# Recognition of a DUF559 domain-containing protein by a minibinder

The covered surface of this bacterial DUF559 domain-containing protein has three parts: an N-terminal helix with nonpolar side chains flanked by charges, an exposed strand edge, and a later helix bearing tyrosine, arginine and isoleucine. A 71-residue minibinder lays its first helix against the N-terminal helix, runs its opening loop along the strand, and meets the later helix with that loop and its third helix.

Target sequence: MSLSQSKKLRFIAKELCRELRKNSTHSERILWEIVRNRKLNGFKINRQFPIFYDLNGVENFFIADFYCHQKKLVIEIDGGYHQRQIDYDKIRTEIINSLGIKVIRFKNEEIENNLKDVLNKIKNELQYT

Starting binder: RFKLAHGFDPAVKITLEQVDAAFDVLLDFLQARRAGKLTPAKKAEIRKEYLKVRQYFSPPAQEFIEEVLNQ

In silico complex, binder last:
């Protein structure tokens, strides 16, 4: 892929990350307030973070809801599913795993109603992986 | 949130020429949206070009773009 195409891709990813941060969901805001500024056991966790990969000479990206680079851990909040999105999510997870990155997922309801359990699972992944 | 969180559909083969065409549409859309210039005429213009490259975007990206263009 050309340098011009790669620069366009990175600009696009940056703009989408900005949109996602500006339009955060309630669950995203709850979790962000807990993890920002290294508040969760000193780990640096970014929100709406772009991860780039190459597939057959074509560069692409996904945007992680939350990402800890130190532990290669993606944390995603799932709002709901249509069948097409479920199939896409399986392919997305396979690609993320191929990069050596683990994905854990929580529903909005878990964040809102069972936050202690959510945080315990996240802490376990950060401490023992 | 998946509707905003991805670039191209990884299950769809795309050539470098098709990548460039798809990027131009997405850039025009995002820049016009950021500038507050998504008038009905601009949306119609973008929609025409978007339909030519729709198949290369992930389902979440398709949902986002189409929701905005059809407002």

All structures and binding changes here are computed predictions, not measurements. Each mutant is made from, and compared with, the best design so far, called the reference.

## The opening loop and the face of helix 1

Phe8Tyr alters a loop residue that rests on target Asn60 and hydrogen-bonds to it through the backbone. Introducing it is predicted to leave affinity about the same, so the starting design remains the reference. The tyrosine keeps those contacts and adds packing and hydrogen bonds at the backbone of target Val58 and Glu59. The new bonds may merely replace bonds to water.

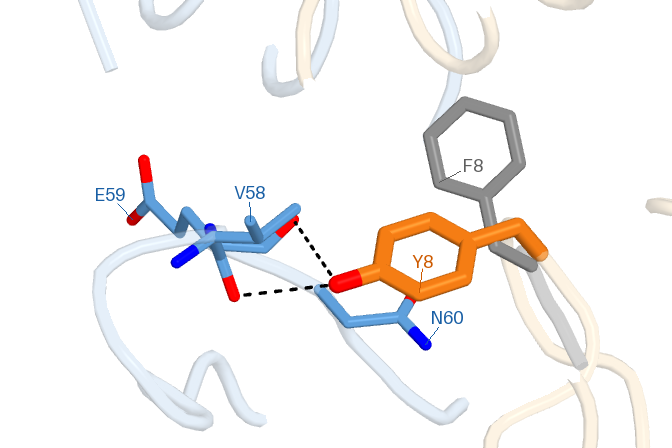
Phe8Tyr beside target Val58, Glu59 and Asn60, with the old side chain gray, the new one orange and target residues blue. Dashes in these pictures mark polar contacts in a single prediction; the text follows the consensus of the predictions, so the two can differ.

Leu26Met replaces a helix 1 leucine lying against target Ile12. The predicted change in binding is an increase, and this mutant becomes the reference. Methionine still meets Ile12, while binder Asp20 gains a hydrogen bond to target Gln5 and binder Phe23 reaches target Met1. The flexible, unbranched chain may let the helices settle together more closely.

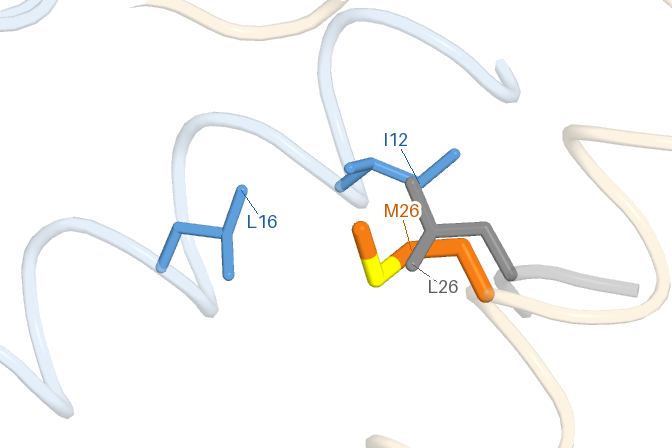
Leu26Met with target Ile12 and Leu16.

Val19Asn puts an amide where valine only grazes target Met1, Gln5 and Val58. If it is applied, binding is expected to stay flat, and valine is retained. Asparagine makes equally faint contact, which probably explains the tolerance, although binder Asp20 loses its hydrogen bond to target Gln5.

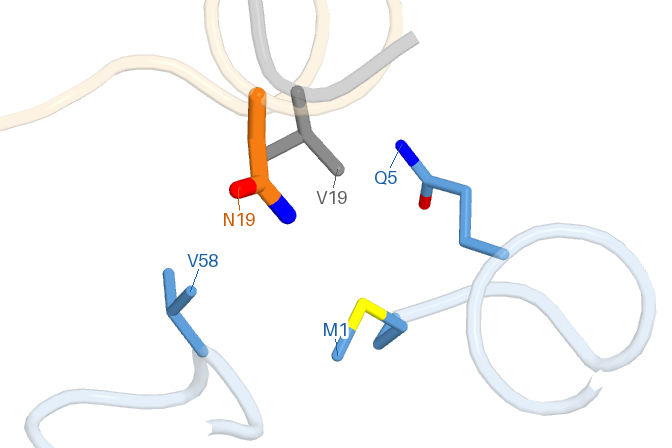
Val19Asn with target Met1, Gln5 and Val58.

Leu4Gly removes a loop side chain that leans on target Leu16 and Leu20. The mutant is predicted to bind more avidly than the reference and takes its place. Glycine merely brushes target Ile63, Tyr88 and Arg92, so the contacts do not explain the gain. Added backbone freedom may help this version of the loop.

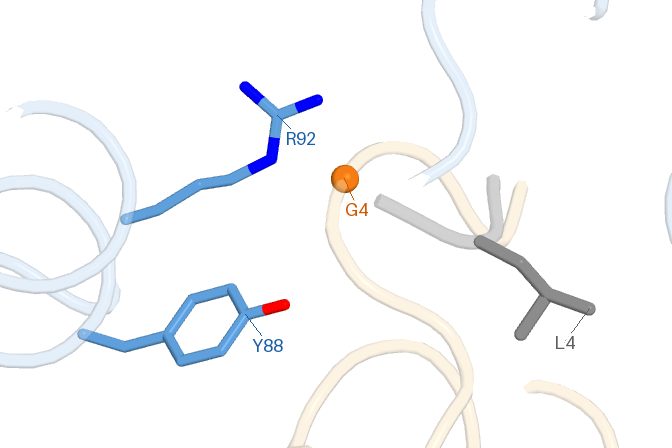
Leu4Gly near target Tyr88 and Arg92, with the old binder laid onto the new pose.

Ala5Glu + Arg34Val + Glu63Lys changes three regions. Binder Ala5 contacts target Phe62 and Tyr88, binder Arg34 forms a salt bridge with target Glu15, and binder Glu63 scarcely reaches target His82. Carrying all three, the binder is predicted to attach far less firmly, and the set is dropped. The alanine's contacts and the salt bridge vanish, and the lysine finds no lasting partner. A charge beside aromatic rings and a lost ion pair are both plausible costs.

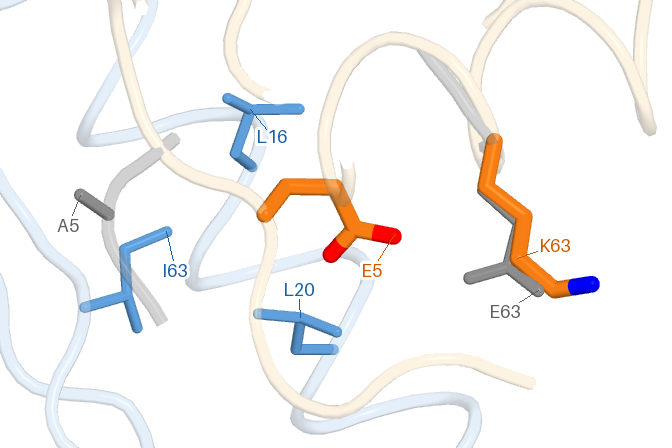
Ala5Glu and Glu63Lys with target Leu16, Leu20 and Ile63, the old binder laid onto the new pose.

## Between the target's N-terminal helix and strand edge

In Gly7Phe + Phe23Leu + Arg33Lys, the original glycine hardly touches target Asn60 and Phe61, the phenylalanine covers target Met1, Gln5, Lys8, Leu9 and Ile12, and the arginine pairs with target Glu19. Introducing the three raises predicted affinity, and all are carried forward.

Binder Phe7 now nestles among target Leu9, Ile12, Leu16 and Phe61. Backbone hydrogen bonds join it to Phe61 and join binder Gly4 to target Ile63. Binder Leu23 keeps all the earlier partners except Met1, and binder Lys33 preserves the salt bridge. Filling the nonpolar hollow from position 7 is the likeliest benefit, though that substitution is not tested alone.

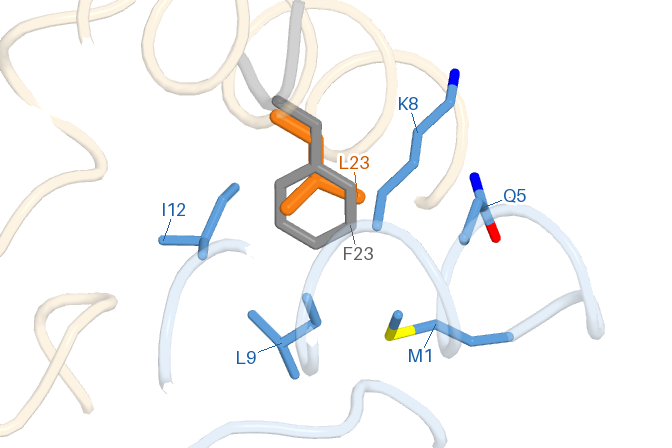
Phe23Leu with target Met1, Gln5, Lys8, Leu9 and Ile12.

Pro10Ile + Leu23Ile + Arg34His replaces a proline seated on target Tyr88, Ile91 and Ile95, a leucine on target Gln5, Lys8, Leu9 and Ile12, and the arginine paired with target Glu15. The computed change in binding is a decrease, so the reference stands. Both isoleucines keep the old partners, but the shorter, mostly neutral histidine loses the salt bridge. That loss may be responsible, although removing proline could also loosen the loop.

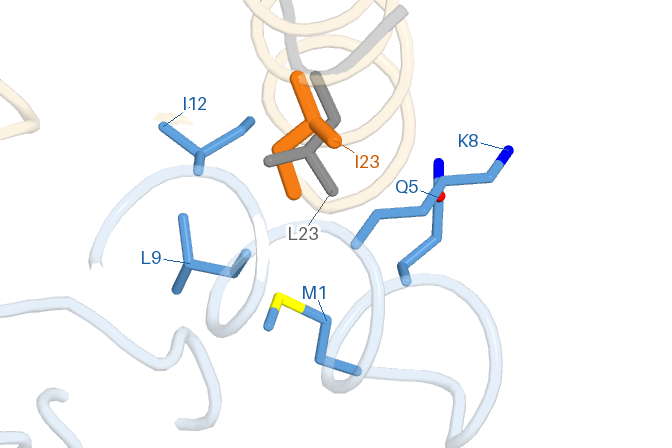
Leu23Ile with target Met1, Gln5, Lys8, Leu9 and Ile12.

Val19Gln + Phe64Ile alters a valine now touching target Met1 and Val58, and a helix 3 ring touching target Leu16. If both are applied, binding is expected to go down, and neither is kept. Glutamine trades the Val58 contact for a hydrogen bond to the backbone of target Glu59, while isoleucine makes no steady contact. Since position 19 tolerates an amide in an earlier reference, the missing ring is the likelier cause.

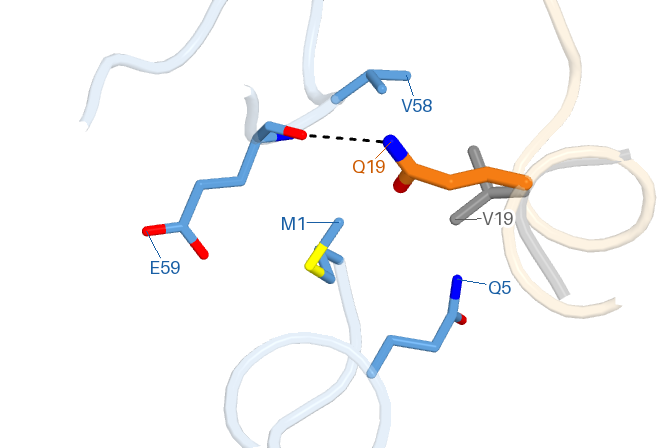
Val19Gln with target Met1, Gln5, Val58 and Glu59.

Gly4Ala + Ala5Met + Phe7Asp changes two residues whose backbones bond to target Ile63, along with the ring in the hollow. The mutant is predicted to bind less avidly than the reference and is set aside. Backbone pairing with target Phe61 and Ile63 disappears, the methionine lies on target Arg92, and the aspartate hydrogen-bonds to target Tyr88. A carboxylate is costly to bury, which may drive the loop off the strand.

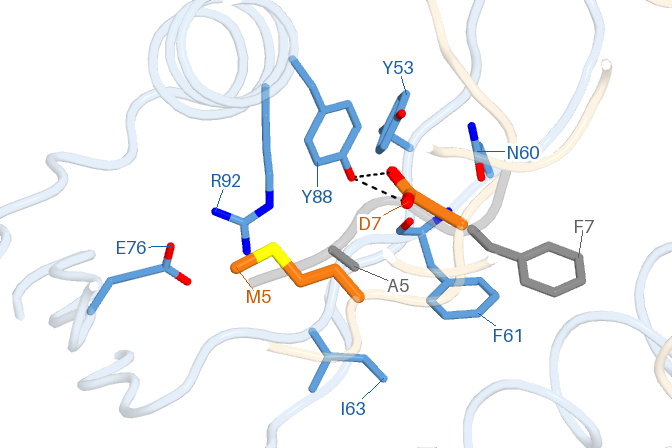
Phe7Asp and Ala5Met with target residues including Phe61, Ile63, Tyr88 and Arg92.

Gly4Leu restores leucine where the glycine backbone bonds to target Ile63 and Arg92. Carrying it, the binder is expected to attach about as firmly, and glycine stays. Leucine keeps both bonds and contacts target Phe61 and Ile63, but binder Phe2 loses target Leu16 and Ile63. These changes may cancel, and glycine's earlier advantage seems to depend on the surrounding sequence.

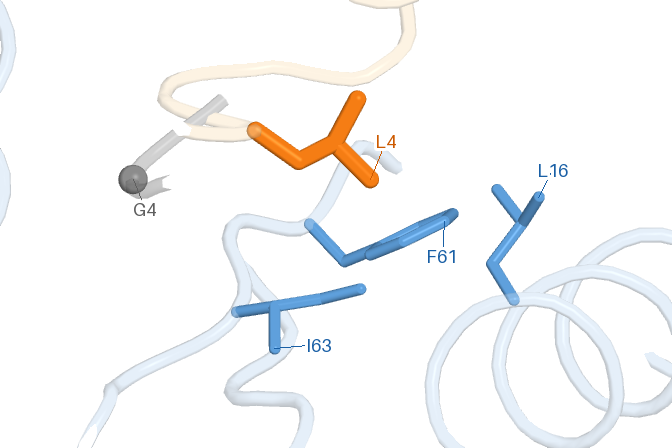
Gly4Leu with target Leu16, Phe61 and Ile63, the old binder laid onto the new pose.

Phe7Leu shrinks the side chain lodged among target Leu9, Ile12, Leu16 and Phe61. Introducing it leaves predicted affinity essentially unchanged, so phenylalanine remains. Leucine retains Ile12 and Phe61, including the backbone pairing, and adds a backbone hydrogen bond to target Asn60. A sizeable nonpolar group appears sufficient here, aromatic or not.

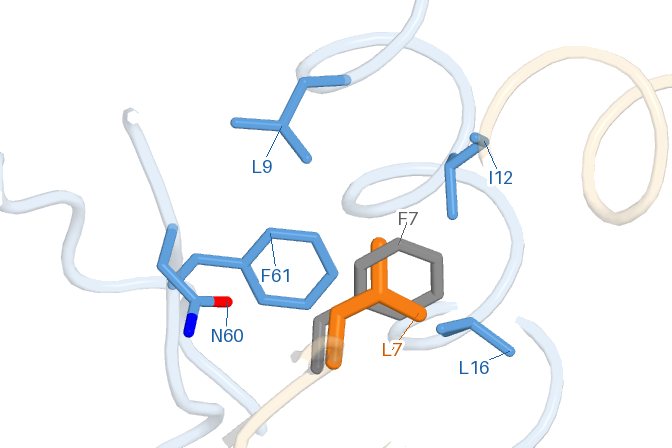
Phe7Leu with target Leu9, Ile12, Leu16, Asn60 and Phe61.

## Along helix 1 and the neighboring loops

Arg1Met + Leu30Gln changes a terminal residue with no regular partner and a leucine touching target Ile12 and Leu16. The predicted change in binding is negligible, and the reference holds. The methionine remains unengaged. Glutamine loses Leu16 but stays on Ile12 and hydrogen-bonds to its backbone, while binder Met26 reaches target Leu16, perhaps compensating.

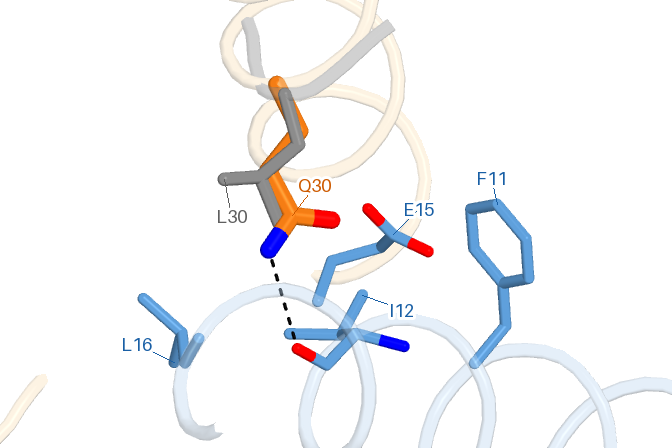
Leu30Gln with target Phe11, Ile12, Glu15 and Leu16.

Phe7Val + Asp20Tyr + Ser58Leu replaces the ring in the hollow, an aspartate hydrogen-bonded to target Gln5, and a serine against target Tyr88. If these are applied, binding is predicted to fall sharply, and none is retained. Tyrosine and leucine still touch Gln5 and Tyr88, respectively, though the bond to Gln5 is gone. Valine reaches only target Phe61, and binder positions 5 and 7 lose their backbone pairing. Valine is probably too short to anchor the loop, but the other substitutions may contribute.

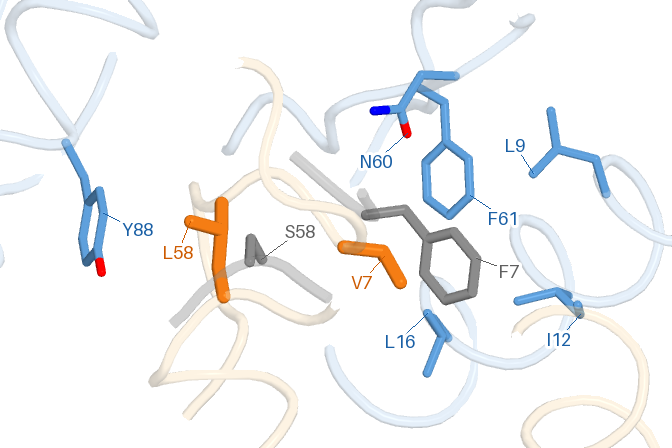
Phe7Val and Ser58Leu with target Leu9, Ile12, Leu16, Asn60, Phe61 and Tyr88.

Leu27Phe enlarges a side chain spanning target Lys8, Phe11 and Ile12. The mutant is expected to bind much as the reference does and is not adopted. The ring gives up Ile12, while binder Gln31 gains contact with target Phe11 and binder Arg34 with target Arg18. The extra bulk seems only to redistribute packing.

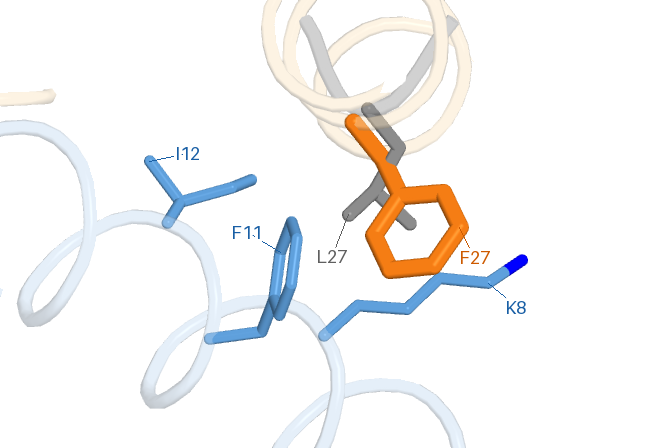
Leu27Phe with target Lys8, Phe11 and Ile12.

Gly4Phe + Asp20Lys alters the glycine bonded to target Ile63 and Arg92 and the aspartate bonded to target Gln5. Carrying both, the binder is predicted to attach with similar firmness, leaving the reference in place. The new ring covers target Leu16, Leu20 and Ile63, but binder Phe2 loses Leu16 and Ile63, suggesting that the rings compete for one patch. The lysine only skims Gln5.

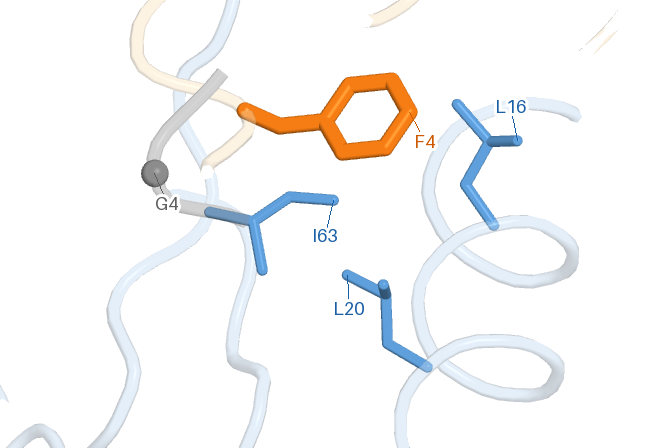
Gly4Phe with target Leu16, Leu20 and Ile63, the old binder laid onto the new pose.

Asp20Lys alone isolates the charge reversal at the residue bonded to target Gln5. Introducing it keeps predicted affinity about level, and aspartate stays. The hydrogen bond is lost, while binder Lys3 gains a salt bridge to target Asp65. The bond to Gln5 therefore appears dispensable.

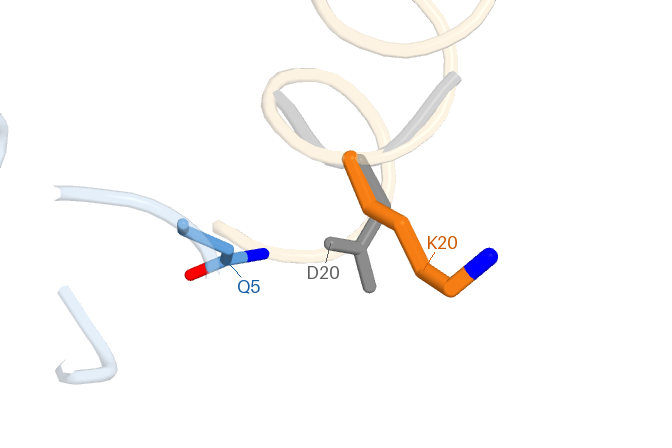
Asp20Lys with target Gln5.

## Helices 3 and 1 against the target's helices

Leu30Met + Phe64Tyr changes two residues that touch target Leu16, the leucine also meeting target Ile12. The computed binding shows no clear change, and the pair is not kept. Both preserve those contacts, with methionine extending to target Glu15 and tyrosine hydrogen-bonding to target Glu19. Losses elsewhere, including binder Leu23's contact with target Ile12, may offset these additions.

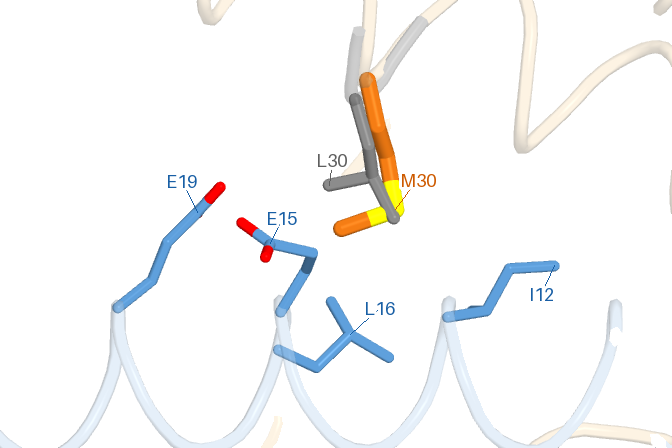
Leu30Met with target Ile12, Glu15, Leu16 and Glu19.

Pro60Glu + Ala61Ile replaces a helix 3 proline resting on target Tyr88 and an alanine without a steady target partner. The mutant is predicted to bind more avidly and becomes the reference. Glutamate keeps the packing and adds a hydrogen bond to Tyr88, whose hydroxyl suits a carboxylate. Isoleucine just grazes target Leu16. The new bond may account for the gain, or isoleucine may help seat the helix, and the pair does not separate the two.

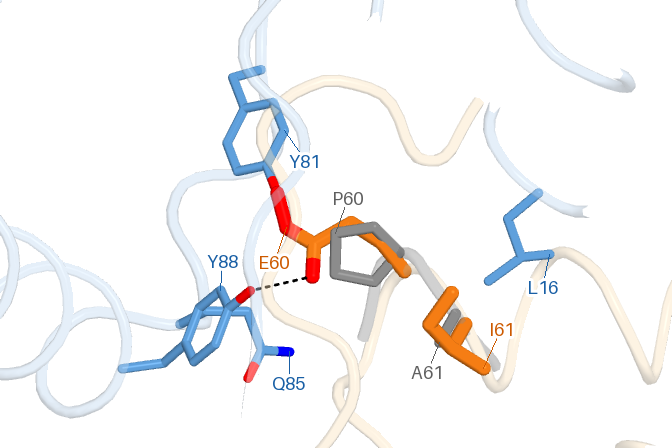
Pro60Glu and Ala61Ile with target Leu16, Tyr81, Gln85 and Tyr88.

Leu23Tyr returns a ring to the position facing target Gln5, Lys8, Leu9 and Ile12. If it is applied, binding is expected to stay flat, and leucine is retained. Tyrosine meets the same partners. Binder Asp20 gains a salt bridge to target Lys8, while binder Leu16 and Val19 lose target Met1. The site seems open enough to accept either shape.

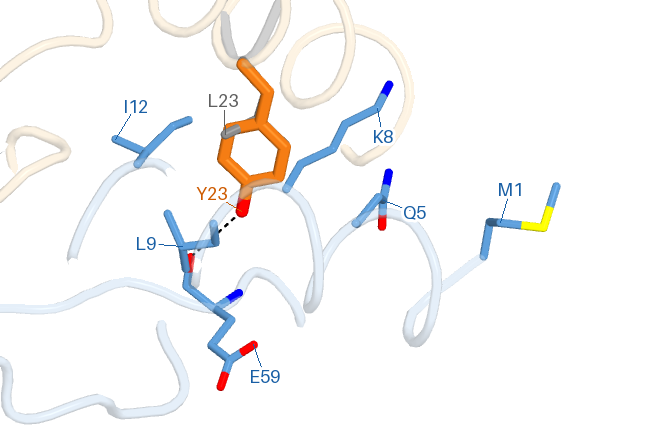
Leu23Tyr with target Met1, Gln5, Lys8, Leu9, Ile12 and Glu59.

## The interface as a whole

The best design carries Leu4Gly + Gly7Phe + Phe23Leu + Leu26Met + Arg33Lys + Pro60Glu + Ala61Ile. It is predicted to bind far better than the start, with a confidently modelled interface.

Final binder: RFKGAHFFDPAVKITLEQVDAALDVMLDFLQAKRAGKLTPAKKAEIRKEYLKVRQYFSPEIQEFIEEVLNQ

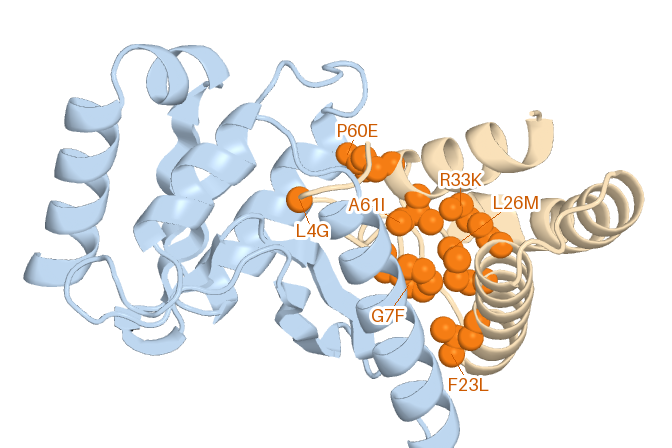
The final complex, with the target pale blue, the binder pale orange and side chains that differ from the start as orange spheres.

The predictions favor a binder loop whose backbone pairs with target Phe61 and Ile63, anchored by phenylalanine or leucine at position 7. Binder position 4 accepts glycine or a large nonpolar residue once that anchor is present. On helix 1, they favor largely nonpolar side chains at positions 23, 26, 27 and 30 around target Ile12, with methionine preferred to leucine at 26. Positive residues at binder positions 33 and 34 complement target Glu19 and Glu15. On helix 3, the favored arrangement has an aromatic ring at 64 against target Leu16, and glutamate at 60 beside target Tyr88, together with isoleucine at 61.

The predictions argue against short or charged residues at binder position 7, long side chains at 5, and loss of the charge at 34 or the ring at 64, although each caution is inferred from combined substitutions. Extra hydrogen bonds or bulk alone often bring no predicted gain.